Nanobody designs against a core-binding (CB) domain-containing protein

Target sequence: MGIRKRKLTESMKLIVACYSRDQWQQLLATADDSKDLESTWEEWRENVDMWIATLKSAGADITEVSIDVDDFIEYCRIHNLPNNAETRSEYVTRIIRESA

Starting nanobody, numbered sequentially along its chain: QVKLEESGGGLVQAGGSLRLSCAASGSTSTIVTMGWFRQAPGKEREFVADIRLSDGSTYYADSVKGRFTIYRDNYKNTVYLQMNSLKPEDTAVYYCNAASKIFEVIYWGQGTQVTVSS

Here is the predicted structure of the unmutated complex.
């Protein structure tokens, strides 16, 4: 019974928000912080993939969640929240609450 | 980039209290919220509580309102879950999570067991 095998299966679980090309374009067009975001989906996809690879090499178990930007915009409107990175992060936790 | 370490779980009798801790390390300045989920044997993982770190706003599942309190340490990247009036149905593995603004990622801890005996 290898001690190291138990560590890999239970070490770190992550959920990562993911966007399609159309969703990324919509995010760039609507977000208050768009100047801080990657200007193309390809650049974003490459950056997040490298980051995920780093975490996987450290033992992370990764699950991707697809983001619907129209739904996120409505969340911002209903809750009177700014359209920025902090709100996107909270929105992803809301998705997890409702789908659990 | 972010690591979470839960502690404080254990065995407690019904009506008792327990305090869980979750310490975040690494790129902690990127964390927006911290919170707790739980999972009982044979059941789906369920939300318990979370806190927005910027202003301290909290949100609770109906099943724990009035009994559980989530709060943070002003000087540490640590959140606590004070669990009072514990019931056998609170028995579960409790998982800490942290939402980061970097790629909107959610980090999870490995869990701490809470067992409430009647």
């Amino acid at each position: 019974m290898g001690i190291r095998k138990r560590k890999l299966t239970e070490s770190m679980k992550l959920i990562v928000a993911c966007y399609s090309r159309d969703q990324w374009q919509q995010l760039l067009a609507t977000a208050d912080d768009s100047k801080d975001l990657e200007s193309t989906w390809e650049e974003w996809r490459e950056n997040v993939d490298m980051w995920i690879a780093t975490l996987k090499s450290a033992g992370a178990d990764i699950t991707e969640v697809s983001i619907d930007v129209d739904d996120f915009i409505e969340y911002c409107r209903i809750h009177n929240l700014p359209n920025n990175a902090e709100t996107r992060s909270e929105y992803v936790t809301r998705i997890i609450r409702e789908s659990a | 980039q972010v690591k979470l370490e839960e502690s404080g779980g254990g065995l407690v009798q019904a009506g008792g209290s327990l305090r869980l801790s979750c310490a975040a390390s690494g790129s902690t300045s990127t964390i927006v919220t911290m919170g707790w989920f739980r999972q009982a044997p044979g059941k789906e993982r369920e939300f318990v509580a979370d806190i927005r770190l910027s202003d301290g706003s909290t949100y609770y599942a109906d099943s724990v309102k009035g009994r559980f309190t989530i709060y943070r340490d002003n000087y540490k990247n640590t959140v606590y879950l004070q669990m009072n009036s514990l019931k056998p149905e609170d028995t579960a593995v409790y998982y800490c999570n942290a939402a980061s603004k970097i790629f909107e990622v959610i980090y999870w801890g490995q869990g701490t067991q809470v067992t409430v005996s009647s």

All structures and outcomes here are model predictions, and none has been checked by experiment.

The first design, V32I/I106S, is far less likely to bind than the starting nanobody, by the model. Val32 in CDR1 originally touches target Glu86 and Ser89. Ile106 in CDR3 lies against target Val92, Thr93 and Ile96 while hydrogen-bonding to Ile15, backbone to backbone. Serine may leave this largely nonpolar patch uncovered, but the variant has no reliable placement, and the two effects cannot be separated.

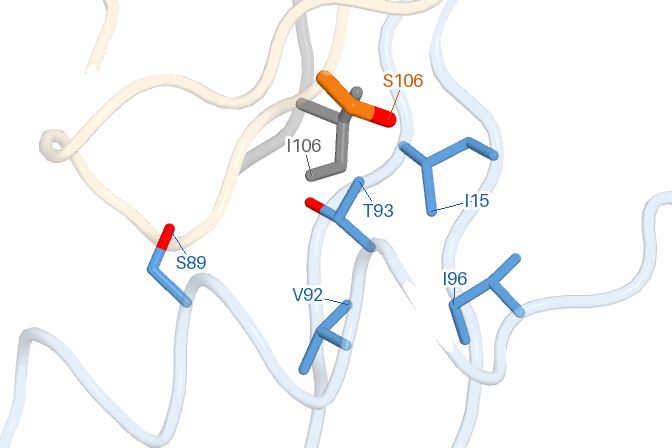
I106S beside target Ile15, Val92, Thr93 and Ile96, with the old side chain gray, the new one orange and target residues blue. These views use one predicted model apiece and draw its polar contacts as dashes; the description keeps to bonds found in a majority of the models.

With T33S/F103L, the predicted chance of binding falls far below that of the start. Thr33 in CDR1 only grazes target Thr93, whereas Phe103 in CDR3 rests among target Trp44, Asn47, Val48 and Trp51. Losing a flat ring beside the tryptophans could matter, though the model settles on no complex that would show it.

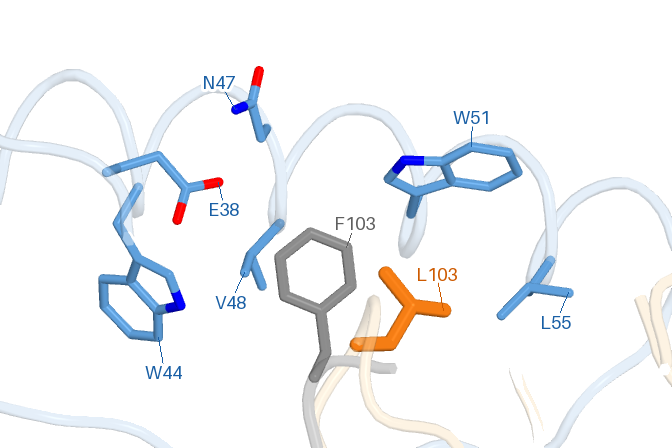
F103L with target Trp44, Asn47, Val48 and Trp51.

E104Y/I106V is also modelled as much less likely to bind. The starting Glu104, in CDR3, forms a salt bridge with target Arg88 and a hydrogen bond with target Tyr19. Tyrosine cannot supply that charge, and valine shortens the binder's reach at 106. Either could explain why no dependable arrangement emerges.

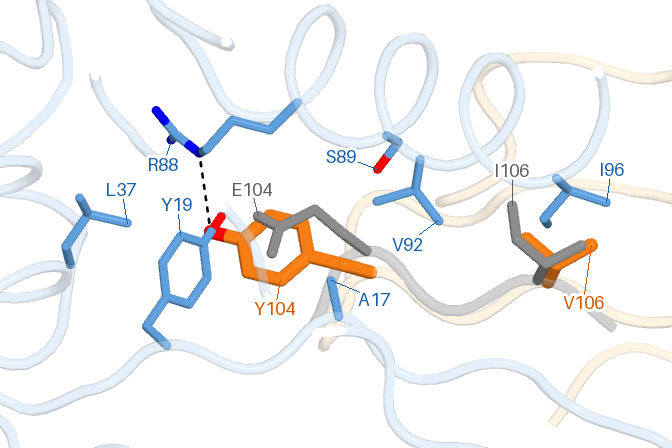
E104Y/I106V with target Tyr19, Arg88, Val92 and Ile96.

For V32Q/E104Y, binding looks far less likely to the model, which again cannot place the nanobody with confidence. Glutamine puts a longer, polar side chain by target Glu86 and Ser89. The substitution shared with the previous design casts suspicion on losing the binder's Glu104, without isolating it.

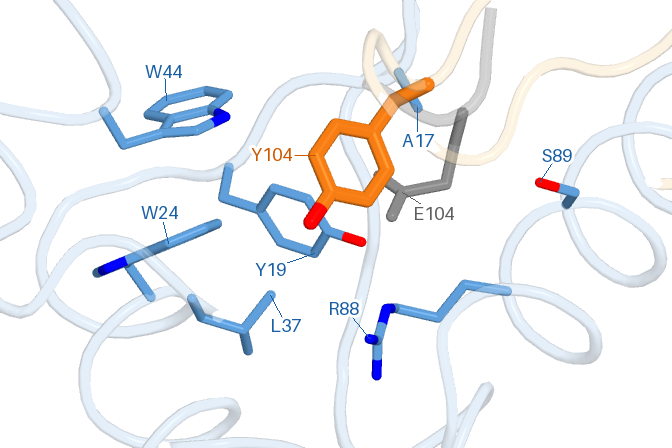
E104Y with target Tyr19, Arg88 and Ser89.

T33N/E104D makes binding less likely in the prediction. Asparagine alters a marginal contact with target Thr93. Aspartate keeps the negative charge but is one carbon shorter than glutamate, so it may struggle to reach target Arg88 and Tyr19 together. The structure is too uncertain to confirm this.

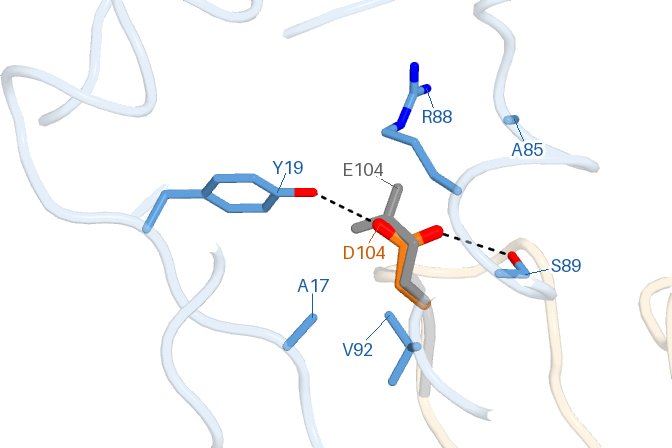
E104D with target Tyr19, Arg88 and Ser89.

F103H/V105A is more likely to bind than the start, by the model, and becomes the current lead. His103 keeps a ring against target Val48 and Trp51 but gives up Trp44 and Asn47. Ala105, also in CDR3, still touches target Trp51, while the valine's contacts with Leu14 and Val16 disappear. Nearby, the binder's Tyr107 gains target Met12. Smaller side chains may let the loop settle more comfortably, though neither substitution can be credited alone.

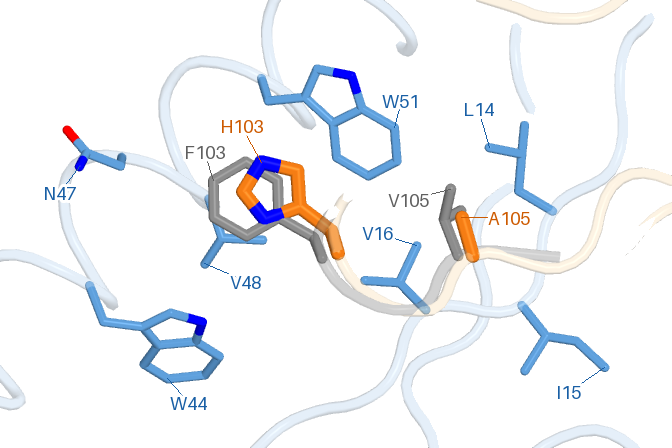
F103H/V105A with target Leu14, Val16, Val48 and Trp51.

Adding Y59M/I106L lowers the modelled likelihood of binding relative to the current lead. Leu106 keeps the same target partners as isoleucine. The clearer change is in CDR2, where Tyr59 lies along target Arg97 but Met59 meets Arg94, and the binder's Asp50 likewise moves its salt bridge from Arg97 to Arg94. Lys101 in CDR3 also leaves target Ala85. The original arrangement around Arg97 may suit this helix better.

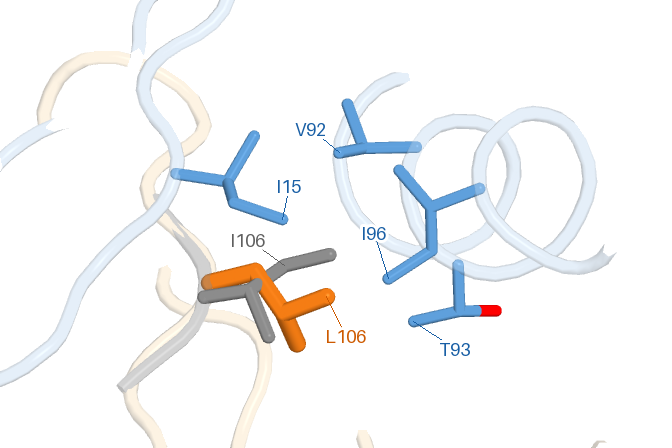
I106L with target Ile15, Val92, Thr93 and Ile96.

Y59F/I106K leaves the nanobody far less likely to bind, by the model, and without a trustworthy position on the target. Phenylalanine removes a hydroxyl from the ring beside target Arg97. Lysine brings a charge to the patch around target Val92 and Ile96, plausibly the costlier change because a buried charge needs a partner.

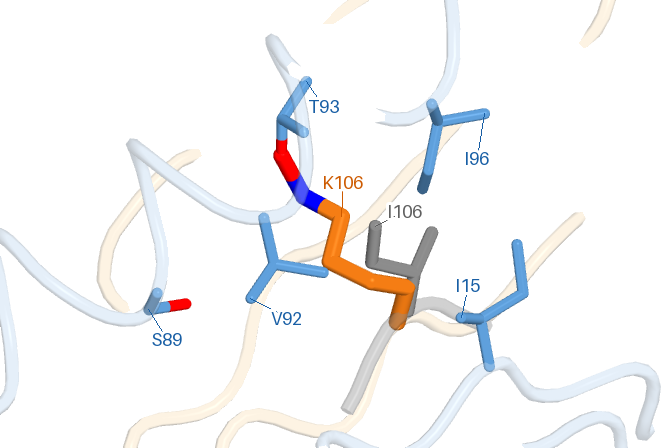
I106K with target Ile15, Val92, Thr93 and Ile96.

I102L/I106Y raises the predicted chance of binding, and this design takes over as the current lead. Position 102 in CDR3 only brushes target Trp51, before and after. Tyr106 preserves the backbone bond to target Ile15 and covers Thr93 and Ile96, though no longer Val92. The binder's Gln1 gains target Met12, and its framework Arg45 is no longer close to the like-charged target Lys13. That relief may help, as may the broad ring.

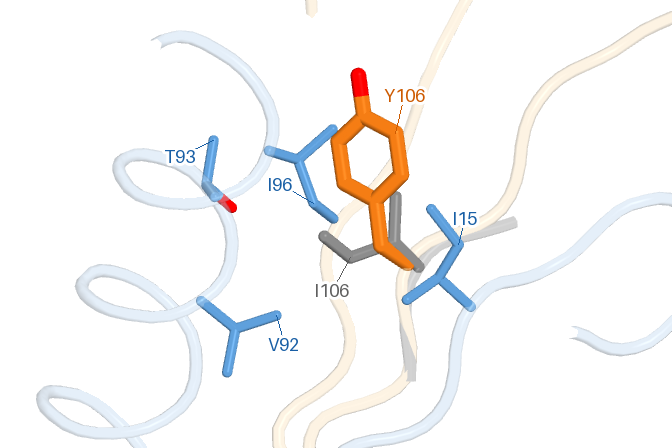
I106Y with target Ile15, Val92, Thr93 and Ile96.

The model rates R52F/Y106F less likely to bind than the current lead. The nanobody also docks differently. Arg52 in CDR2 forms a salt bridge with target Glu90, but Phe52 lands on target Leu14, and Phe106 moves to target Asn47, Val48 and Trp51. With the whole interface rearranged, this says little about the tyrosine hydroxyl itself.

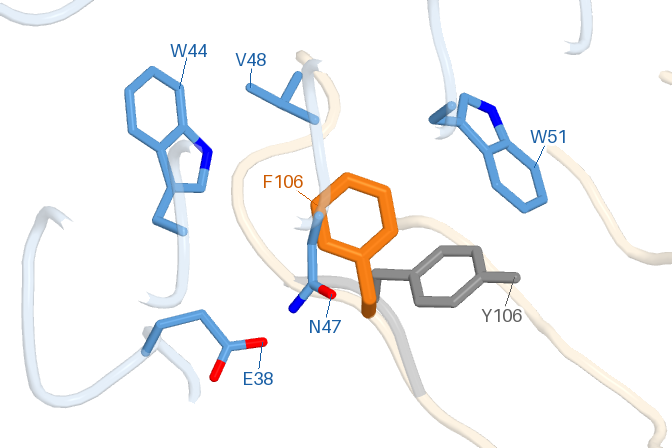
Y106F with target Trp44, Asn47, Val48 and Trp51, the old binder laid onto the new pose.

Y107P alone sharply reduces the computed likelihood of binding, and no convincing complex remains. Tyr107 in CDR3 covers target Met12 and Leu14, and its neighbors at 106 and 108 bond to the backbone of the target strand at Ile15 and Lys13. Proline removes the aromatic ring and constrains the backbone, which probably disturbs this pairing.

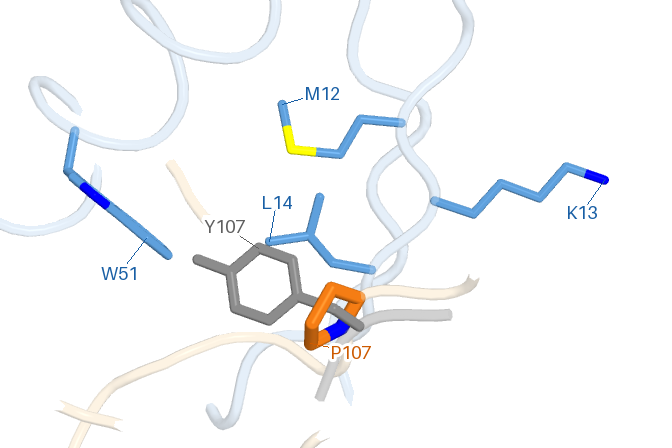
Y107P with target Met12, Lys13 and Leu14, the variant laid onto the earlier design's pose.

With V32T/Y106R, binding is predicted to be much less likely. Threonine adds a hydroxyl where valine touches target Glu86, Ser89 and Glu90. Arginine, like the earlier lysine, places a positive charge by target Ile96, which may be unwelcome. The docking is unresolved, however, and both positions have changed.

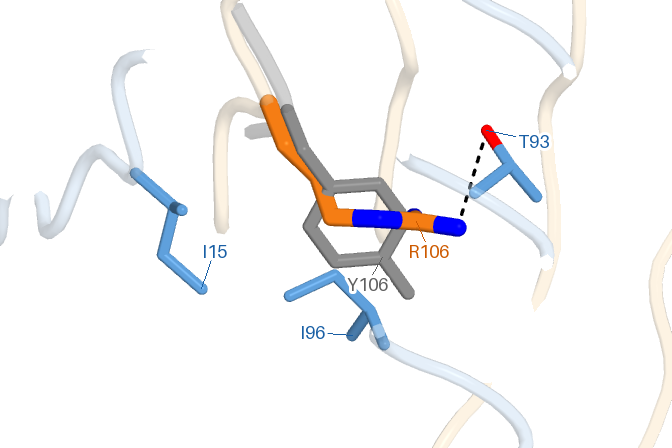
Y106R with target Ile15, Thr93 and Ile96.

Y106H is far less likely to bind than the current lead, by the model. Yet His106 retains the backbone bond to target Ile15, touches Val92, Thr93 and Ile96, and adds hydrogen bonding to Thr93. The binder's Gln1 loses target Met12, but the contacts do not explain so large a drop. One possibility is that the smaller, more polar ring pays more to shed water than it recovers.

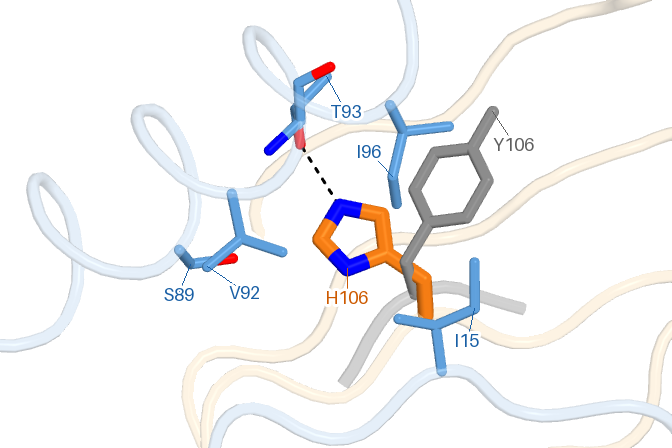
Y106H with target Ile15, Val92, Thr93 and Ile96.

Y106I, a return to the starting residue, makes modelled binding less likely. Isoleucine keeps the backbone bond and regains target Val92, while the binder's framework Phe37 picks up target Ile96 and Arg97, so lost contacts are not the explanation. Because the binder's Leu102 stays in place, this design does isolate a preference for tyrosine over isoleucine at 106.

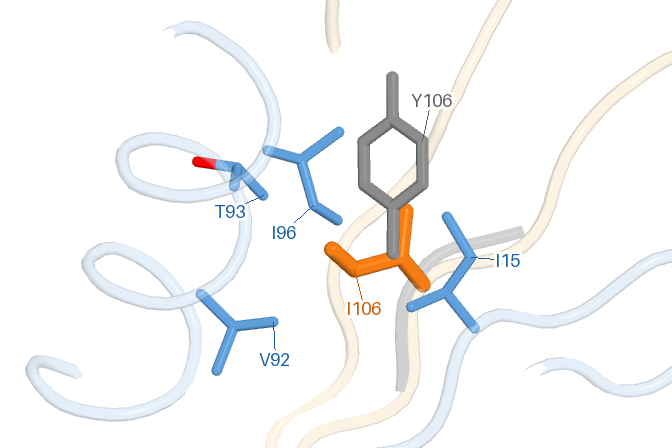
Y106I with target Ile15, Val92, Thr93 and Ile96.

The single substitution E104F brings a steep fall in the predicted chance of binding. Phenylalanine can provide neither the salt bridge to target Arg88 nor the hydrogen bond to target Tyr19, and the model finds no firm placement. Together with the tyrosine and aspartate designs, this suggests that the site needs both the charge and the reach of glutamate.

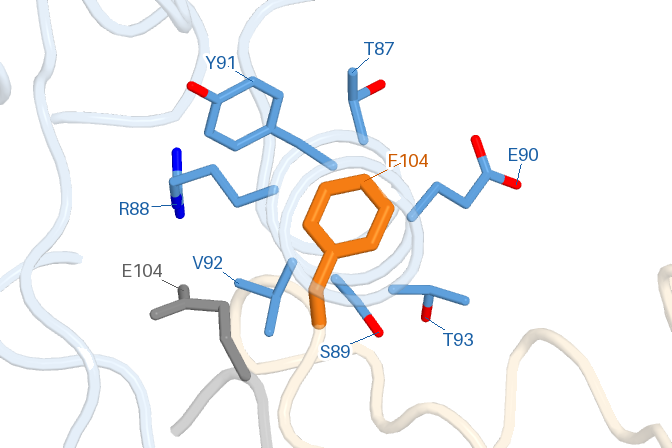
E104F with target Arg88, Ser89 and Val92, the variant laid onto the earlier design's pose.

R52Y/K101M comes out much less likely to bind in the model, with its orientation left uncertain. Methionine removes a charge from the residue touching target Ala85, and tyrosine removes the positive partner of target Glu90. As with the earlier phenylalanine at 52, the missing salt bridge is a plausible cause, though not an isolated one.

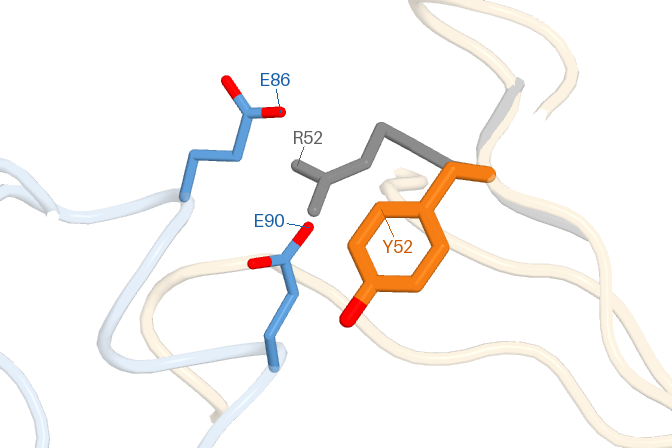
R52Y with target Glu86 and Glu90, the variant laid onto the earlier design's pose.

R52K improves the modelled odds of binding and is carried forward as the current lead. Lysine keeps the salt bridge to target Glu90 and also nestles against that residue. The binder's Phe37 gains target Ile96 and Ala100, while its Glu104 loses touch with target Ser89. A slimmer positive side chain may let the nanobody sit closer to this helix.

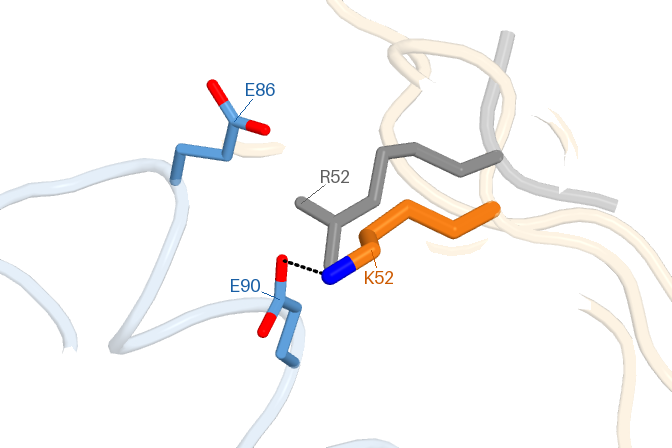
R52K with target Glu86 and Glu90.

On this background, A99L is predicted to be far less likely to bind. Ala99, at the start of CDR3, only skims target Ser89 and Thr93. No credible complex is found with leucine, which suggests that the gap is too narrow for it or that the loop needs a small residue at its base.

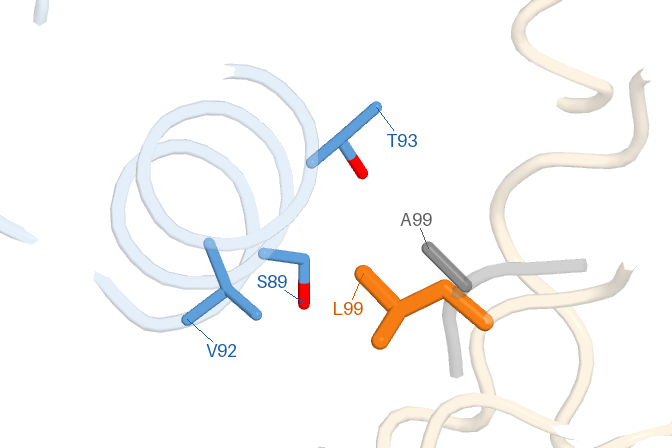
A99L with target Ser89, Val92 and Thr93.

T33L/S54H is much less likely to bind than the current lead, according to the model. Leu33 turns a glancing contact with target Thr93 into a fuller one, and His54 in CDR2 stays at the fringe of target Glu86, as serine does. The binder's Val32 loses target Ser89, while its Lys101 gains a backbone hydrogen bond there. These small shifts do not account for the size of the loss.

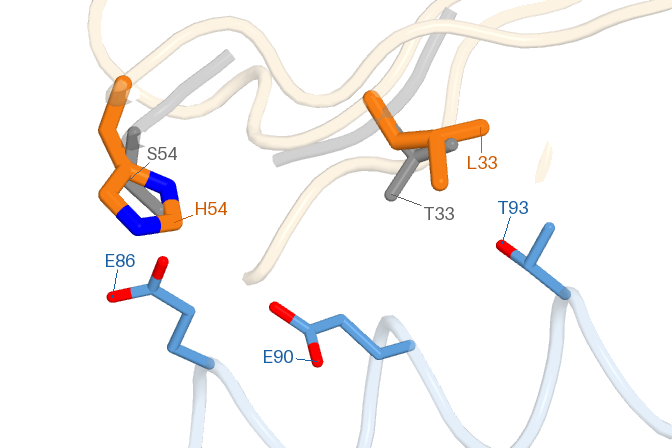
T33L/S54H with target Glu86, Glu90 and Thr93.

The best design overall carries R52K/I102L/F103H/V105A/I106Y. By the model, it is far more likely to bind than the starting nanobody, and its interface is predicted with confidence.

Final sequence: QVKLEESGGGLVQAGGSLRLSCAASGSTSTIVTMGWFRQAPGKEREFVADIKLSDGSTYYADSVKGRFTIYRDNYKNTVYLQMNSLKPEDTAVYYCNAASKLHEAYYWGQGTQVTVSS

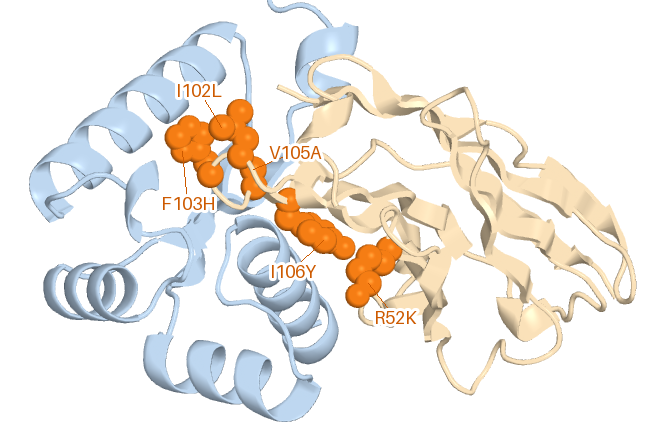
The whole final complex, with the target pale blue, the binder pale orange and side chains that differ from the start as orange spheres.

The predictions favor a binder that pairs with the target's strand while covering the neighboring helix. Binder Tyr106 and Trp108 bond to the backbone of target Ile15 and Lys13, with Tyr107 resting on target Leu14. Tyrosine is preferred over isoleucine and histidine at 106, where its ring meets target Ile15, Thr93 and Ile96. Near target Trp51, the smaller His103 and Ala105 are favored as a pair.

Along the helix, the predictions favor matched charges: binder Glu104 for target Arg88 and nearby Tyr19, Lys52 for target Glu90, and Asp50 for target Arg97, with binder Phe47 and Tyr59 alongside. Binder Val32 and Phe37 add nonpolar contact toward either end of that helix.

The clearest things to avoid are phenylalanine at 104, histidine at 106, proline at 107 and a bulky leucine at 99. Paired substitutions also argue, less directly, against other replacements of Glu104, a positive charge at 106 and an uncharged ring at 52. Extra contacts alone are a poor guide to what the model favors here.